Biochemist: How does a small helical protein grip a surface that mixes oily side chains with arginines and lysines, much of it in loops? That is the problem at this site on a PilZ domain-containing protein from Betaproteobacteria.

The target sequence is MPPFDPYHERRGARRLQMGCKARIKSLHTGETHYGECVDLSVDGMAFRSSFVPQHGERLSVIVLAPAVGGLPGKPLEAEVEVRRCNEVKRGLVYEIGTRIIKRKN

The starting minibinder is DDNIFKNLKDTLRDMDLESGIELLALFLSFLSPKGEEVGRELKKAAKSKSKEEIKEIFRRAIKRVFPDPKYINKAIEAFEDLLDSQ

Computed backbone of the complex, before any changes:
């Protein structure tokens, strides 16, 4: 077997780290939760929140743009599907990994 | 502000061109309707234009998004690092 090439094998999708306020609404229950969008990619978003969703749960999210250069920002609105939920601080903060189903804008 | 552009630059540097332009376009669309327009312009240019043509297109277009030259320059630096890494 050839030697493992970590650069070649790990050149995959990247996520832009950020910290933006987010409103998370479960499309299964109708409940609204609040948190932070912590990273963004072309096909996914991760959130930190006290919300503990189920795998595959569909969420309607609104992510407020960061204040950059005095621009007012345009909220990112999307429907996402939960793919993972990892404990960051037990009982208080979970990281929710989602894939983007569709963006409204 | 400086953290988000540093993160953008670092993230784009390791991406293939198509994926990097998609991420940049998403970021720009997040900022404003003018950013969305620039993102669409970039995606179109990437289909048929040379690296140097894409650089010039972006340099002109990004001025419409930010009034402050500081942020224009930060955005240009991030995008050109992506292009130069190809």
């Amino acid at each position: 077997m050839p030697p493992f090439d970590p650069y070649h094998e790990r050149r995959g999708a990247r996520r832009l780290q950020m910290g933006c306020k987010a409103r998370i609404k479960s499309l299964h229950t109708g409940e609204t939760h609040y948190g932070e969008c912590v990273d963004l990619s072309v096909d996914g978003m991760a959130f930190r929140s006290s919300f503990v969703p189920q795998h595959g749960e569909r969420l309607s999210v609104i992510v407020l743009a960061p204040a950059v250069g005095g621009l007012p920002g345009k909220p990112l609105e999307a429907e996402v599907e939960v793919r993972r939920c990892n404990e960051v601080k037990r009982g208080l903060v979970y990281e929710i990994g989602t894939r983007i189903i569709k963006r409204k804008n | 502000d400086d953290n988000i552009f540093k993160n953008l630059k670092d993230t784009l540097r390791d991406m293939d061109l198509e994926s990097g332009i998609e991420l940049l376009a998403l970021f720009l669309s997040f900022l404003s309707p003018k950013g969305e327009e620039v993102g669409r312009e970039l995606k179109k240019a990437a289909k048929s234009k040379s690296k140097e043509e894409i650089k010039e297109i972006f340099r002109r277009a990004i001025k419409r998004v930010f009034p402050d030259p500081k942020y224009i320059n930060k955005a240009i630096e991030a995008f050109e690092d992506l292009l130069d890494s190809q």

Structural biologist: It has to bury the nonpolar groups without stranding the charges. Every structure here is predicted, and every change in binding is a computational model's judgment of those interfaces, not a measurement. Each candidate mutates the binder and is compared with the parent sequence, the best design up to that point.

Biochemist: Take I4E+D14L, in the binder's first helix. Ile4 rests on target Leu16 and Met18, and Asp14 forms a salt bridge with target Arg14.

Structural biologist: The calculation disfavors the pair. Glu4 moves to target Pro66 and Val68, while Leu14 touches the arginine without pairing with its charge. Charge in an oily spot or the lost bridge could be responsible.

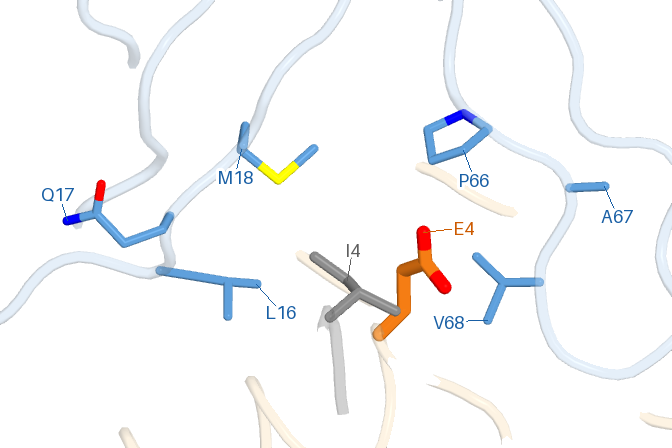
I4E near target Leu16, Met18, Pro66 and Val68, with the old side chain gray, the new one orange and the target blue. In every panel, a dashed line is a polar contact in that particular model; only those that persist from model to model count as bonds in the text.

Biochemist: What about I4M+F30L? Besides Ile4, this replaces Phe30 in the second helix, which lies against target Met18, Cys20, Val63 through Pro66, and Leu76.

Structural biologist: Predicted binding is about level, so the parent sequence stays. Met4 adds target Pro66 and Val68. Leu30 keeps only target Leu76 and gains a backbone hydrogen bond with target Lys74. Gains and losses may cancel.

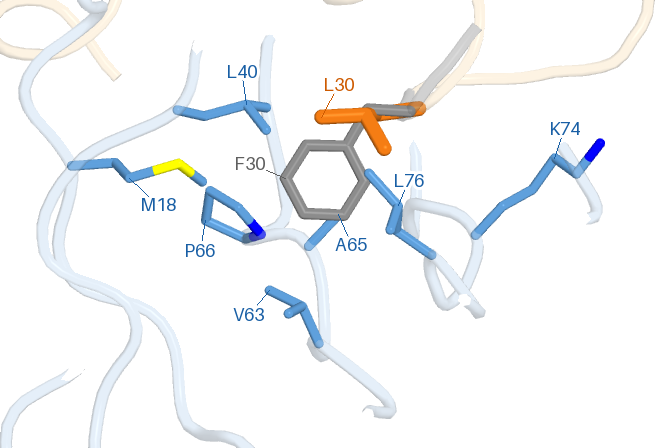
F30L among target Met18, Val63, Ala65, Lys74 and Leu76.

Biochemist: And D14R, reversing the charge that pairs with target Arg14?

Structural biologist: The calculation is essentially indifferent, and the mutation is not kept. The new arginine merely grazes target Glu9 and Ala13. That salt bridge seems dispensable, perhaps because water competes for it.

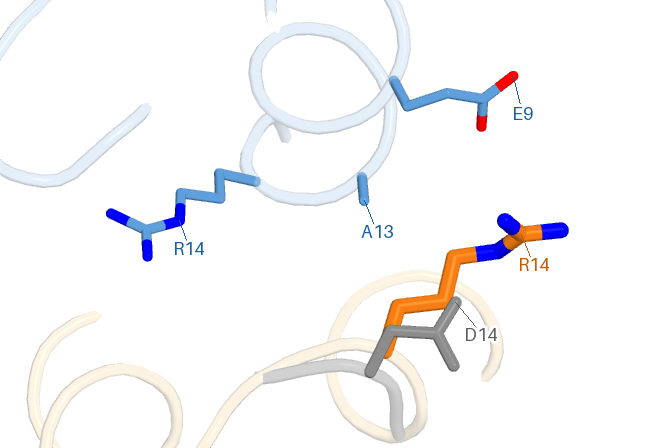
D14R beside target Glu9, Ala13 and Arg14.

Biochemist: In T11I+Q86N, the first helix's Thr11 contacts target Arg14 and Arg15, while the terminal Gln86 has no steady partner.

Structural biologist: Together they are expected to hurt. Ile11 trades target Arg15 for Leu16, and Asn86 stays free. Losing the hydroxyl near charged groups may matter, though neither mutation is tested alone.

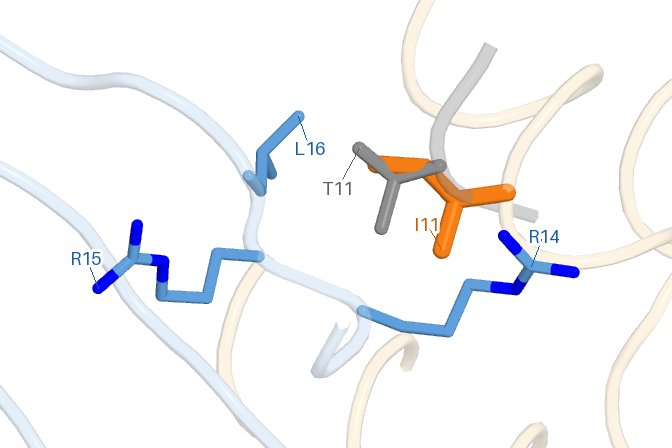
T11I against target Arg14, Arg15 and Leu16.

Biochemist: How does L23W fare? Leu23, in the second helix, sits against target Leu16 and Ser41.

Structural biologist: It is far less likely to bind, by the model. No reliable complex emerges, so I can only infer that the indole is too bulky here.

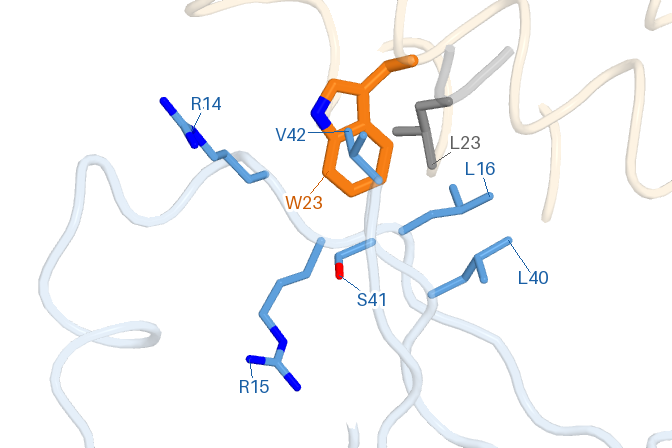
L23W with target Leu16, Leu40, Ser41 and Val42.

Biochemist: Consider D1S+L26M. Asp1 hydrogen-bonds to the backbone of target Gly69, and Leu26, in the second helix, meets target Leu40 and Arg103.

Structural biologist: The calculation favors this candidate, which becomes the parent sequence. Ser1 has no steady contact, but Met26 adds target Ser41 and Val42, and binder Leu23 now reaches target Leu40. Flexible methionine plausibly follows this surface better, although its contribution is not isolated.

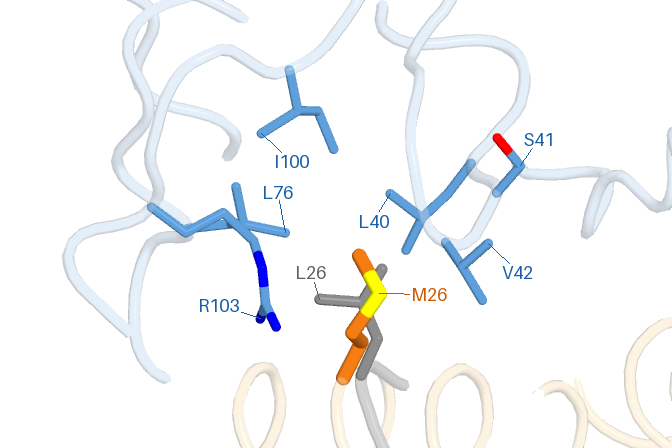
L26M near target Leu40, Ser41, Val42 and Arg103.

Biochemist: What of L8N+F30E? Leu8, in the first helix, touches target Leu16, and Phe30 covers the nonpolar patch around target Met18 and Leu76.

Structural biologist: Expect them to hurt badly. The binder docks differently, with Asn8 hydrogen-bonding to the backbone of target Ala65, and Glu30 pairing with target Lys21 but lying near target Glu36. Making both positions polar probably undermines the original site.

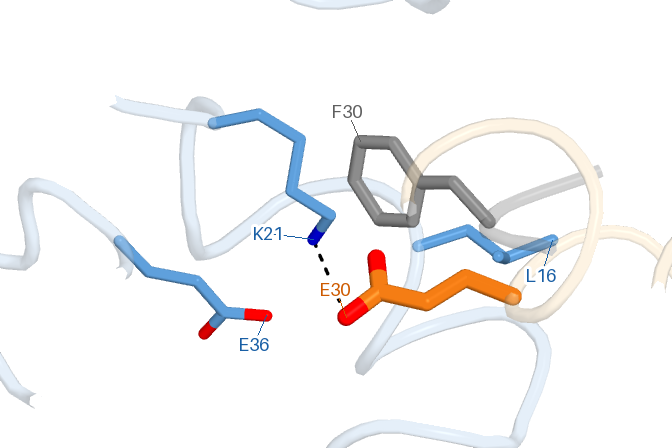
F30E with target Leu16, Lys21 and Glu36, the old binder laid onto the new pose.

Biochemist: Now E36L+V65T. The binder's Glu36, in its third helix, forms a salt bridge with target Lys74, and Val65, in the fourth, brushes target Leu71.

Structural biologist: This pair is disfavored by the calculation. Neither replacement holds a contact, and binder Met26 loses target Ser41, Val42 and Arg103. The cost may therefore be partly indirect.

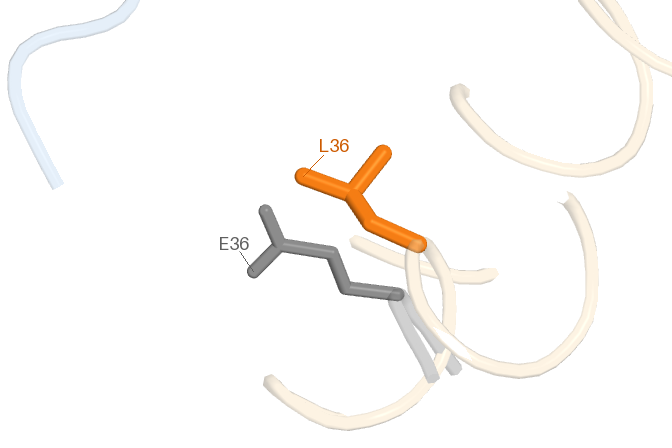
E36L, with the old binder laid onto the new pose and no target residue close enough to draw.

Biochemist: And M15D? Met15, in the loop after the first helix, leans on target Arg14.

Structural biologist: The model makes binding much less likely. Asp15 finds no steady partner, despite its complementary charge. The pose shifts, pulling binder Ile4 and Phe5 off their nonpolar contacts. Methionine may be supporting the arginine's hydrocarbon stem.

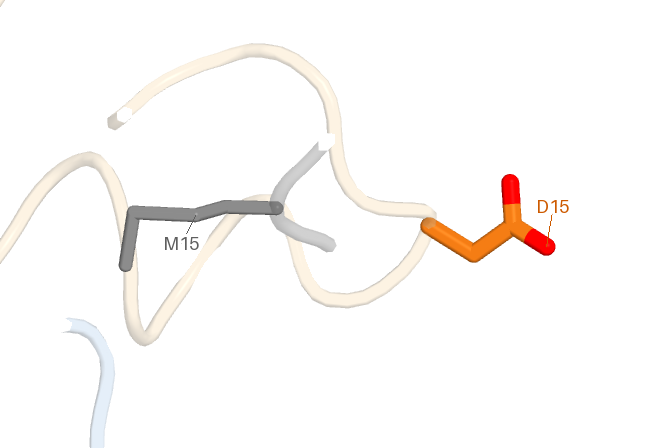
M15D, with the old binder laid onto the new pose and no target residue within drawing range.

Biochemist: What happens with M15W, at that same contact with target Arg14?

Structural biologist: It is strongly disfavored by the calculation. Trp15 still touches the arginine, but binder Ile4, Leu23 and Leu31 each lose a partner. With aspartate also faring poorly, the position seems to need methionine's slim shape as well as its nonpolar character.

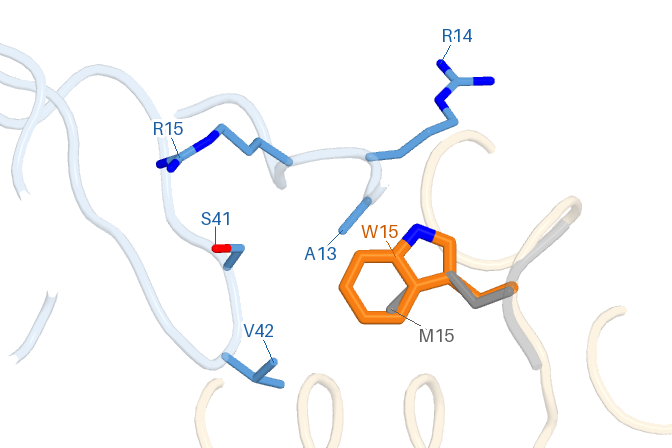
M15W near target Arg14, Arg15, Ser41 and Val42.

Biochemist: Take F5L+F27Y. Phe5, in the first helix, rests on target Val68, and Phe27, in the second, now only skims target Leu16.

Structural biologist: These are expected to hurt considerably. Leu5 hardly reaches the valine, while Tyr27 settles against the leucine. Shorter reach or an awkwardly buried hydroxyl could explain it.

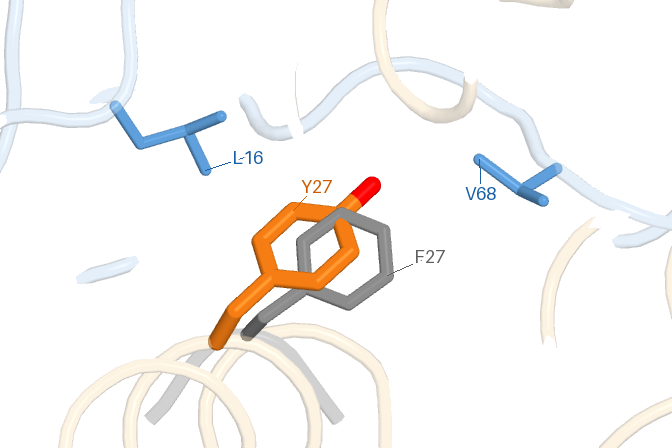
F27Y with target Leu16 and Val68.

Biochemist: And T11H+L23E? Thr11 meets target Arg14 and Arg15, while Leu23 contacts target Leu40 and Ser41.

Structural biologist: Binding is about as likely as before, by the model, and the parent sequence stands. His11 hydrogen-bonds to the backbone of target Arg14 and Leu16, and Glu23 to that of target Val42. These bonds may offset contacts lost by binder Met15, Glu22 and Met26.

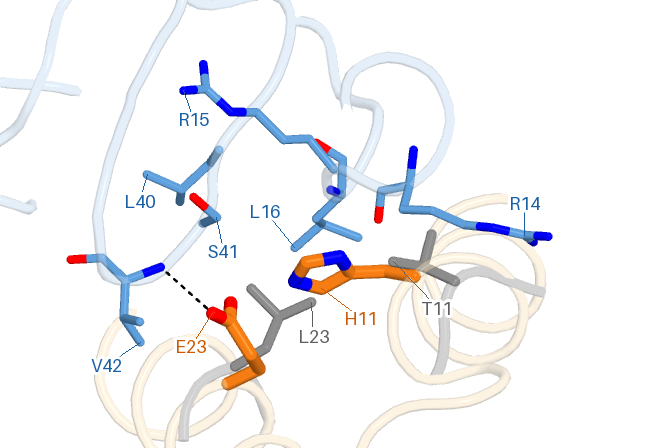
T11H+L23E beside target Arg14, Arg15, Leu16, Ser41 and Val42.

Biochemist: L23V+S32D shortens that same leucine and changes Ser32, a loop residue just touching target Lys74.

Structural biologist: The calculation disfavors it heavily. The pose shifts, Val23 ends up on target Arg14, and Asp32 finds no steady partner. Valine may be too short to reach its former neighbors, but the aspartate could share the blame.

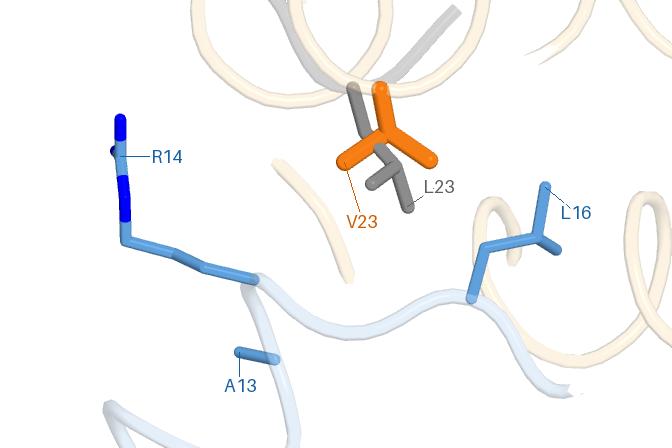
L23V near target Ala13, Arg14 and Leu16, the old binder laid onto the new pose.

Biochemist: What does E36V do to a binder whose Glu36 pairs with target Lys74?

Structural biologist: It is expected neither to help nor to hurt, and is not adopted. Val36 has no steady contact, so this bridge also looks optional. Its loss alone probably does not explain E36L+V65T.

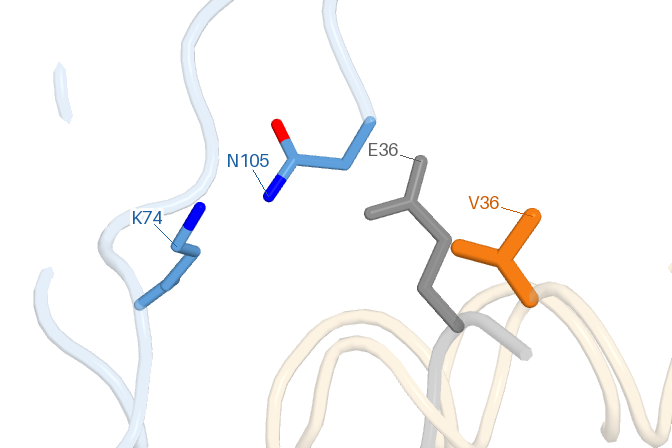
E36V with target Lys74 and Asn105.

Biochemist: Then M26E+E36D, shortening that glutamate and replacing Met26, which spans target Leu40, Ser41, Val42 and Arg103?

Structural biologist: That candidate is much less likely to bind, by the model. Glu26 forms a salt bridge with the arginine but loses the serine and valine, and Asp36 makes no lasting contact. Since position 36 tolerates valine, I suspect the charge at 26, next to target Leu40.

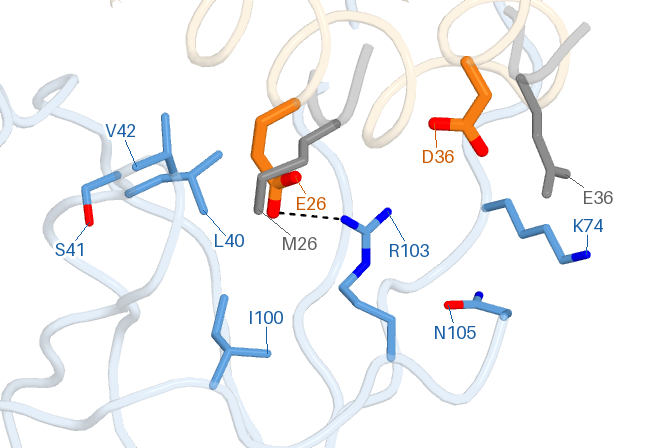
M26E+E36D with target Leu40, Ser41, Val42, Lys74 and Arg103.

Biochemist: How about L8Y, where Leu8 lies against target Leu16?

Structural biologist: The calculation comes down hard against it and yields no trustworthy pose. Tyrosine's bulk or its hydroxyl may not suit this contact between two leucines.

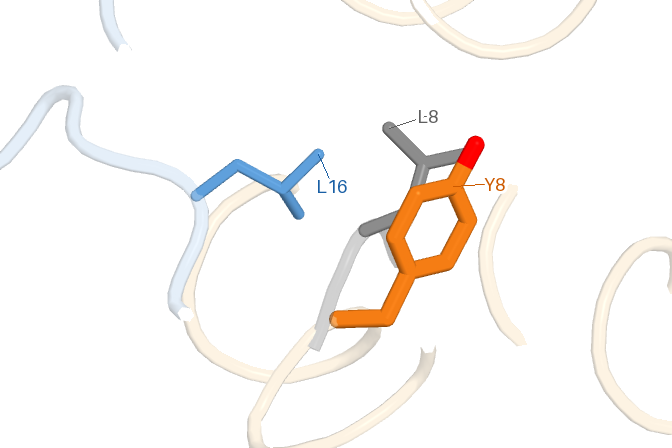
L8Y beside target Leu16.

Biochemist: And T11Q, at the threonine touching target Arg14 and Arg15?

Structural biologist: It is expected to hurt severely, with no dependable placement of the binder. The contacts cannot explain it. Glutamine is polar, like the histidine tolerated alongside L23E, so polarity alone seems insufficient.

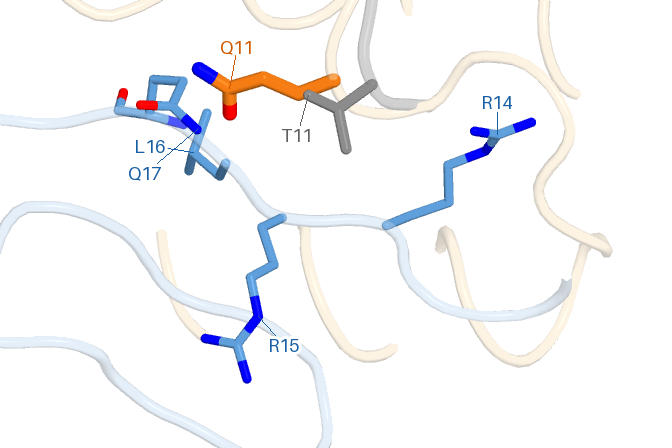
T11Q with target Arg14 through Gln17, the variant laid onto the earlier design's pose.

Biochemist: Consider I4M+L31Y. Ile4 contacts target Leu16 and Met18, and Leu31, in the second helix, contacts target Val68 and Leu71.

Structural biologist: This pair is more likely to bind, by the model, and becomes the parent sequence. Met4 lies on target Met18 and Pro66. Tyr31 keeps the leucine's partners, adds target Ala65 and Gly73, and hydrogen-bonds to the backbone of target Pro66. A ring with a hydroxyl plausibly suits that loop, though Met4 may contribute too.

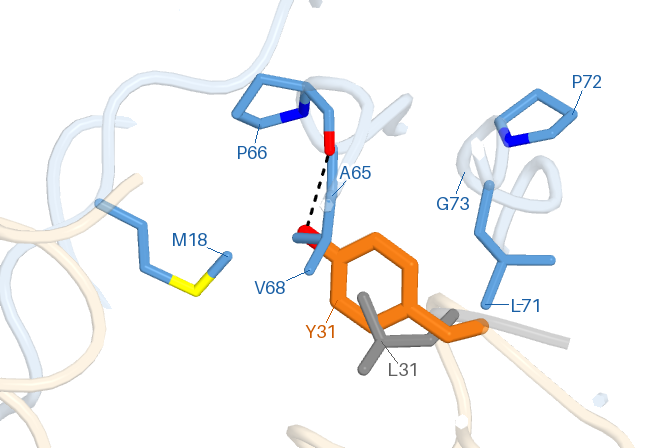
L31Y against target Ala65, Pro66, Val68, Leu71 and Gly73.

Biochemist: What about F30L in this background? Phe30 now touches target Met18, Leu40, Val63, Ala65 and Leu76, with a backbone hydrogen bond to target Lys74.

Structural biologist: It is favored by the calculation and carried forward. Leu30 retains target Ala65, Leu76 and the hydrogen bond, while binder Leu23 regains target Leu40, lost in the previous step. Since I4M+F30L was neutral earlier, context seems to matter: a smaller side chain may fit better beside Tyr31 and Met26.

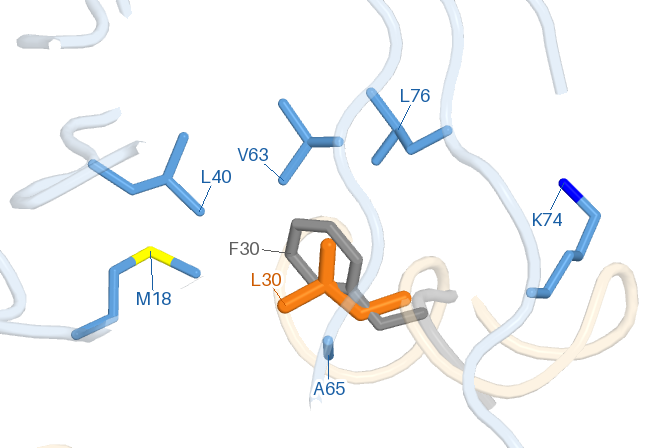
F30L with target Met18, Leu40, Val63, Ala65, Lys74 and Leu76.

Biochemist: Which design comes out best overall?

Structural biologist: That one, carrying D1S+I4M+L26M+F30L+Y31 in place of Leu31. Its interface is confidently predicted, and the calculation favors it far above the start.

Its sequence is SDNMFKNLKDTLRDMDLESGIELLAMFLSLYSPKGEEVGRELKKAAKSKSKEEIKEIFRRAIKRVFPDPKYINKAIEAFEDLLDSQ

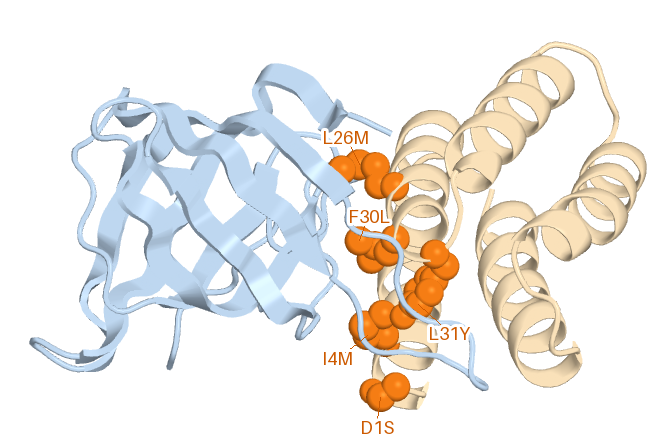
The whole final complex, with the target pale blue, the binder pale orange and the side chains that differ from the start as orange spheres.

Biochemist: So what does this target want from a binder?

Structural biologist: The predictions favor well-fitted nonpolar side chains along two helices. In the first, binder Met4, Phe5 and Leu8 cover target Met18, Val68 and Leu16, while compact Thr11 and the slim loop residue Met15 flank target Arg14. In the second, Leu23 and flexible Met26 meet target Leu40 and Ser41, Phe27 touches target Leu16, and Leu30 reaches target Leu76. Tyr31 offers the target's Pro66 loop both a ring and a hydrogen bond.

The predictions argue against large rings at binder positions 8, 15 and 23, glutamine at 11 and aspartate at 15. Acids at 4, 26 and 30 also look unpromising, though each appears only in a pair. The salt bridges from binder positions 14 and 36 seem optional, and polar replacements look most acceptable where they can hydrogen-bond to the target's backbone.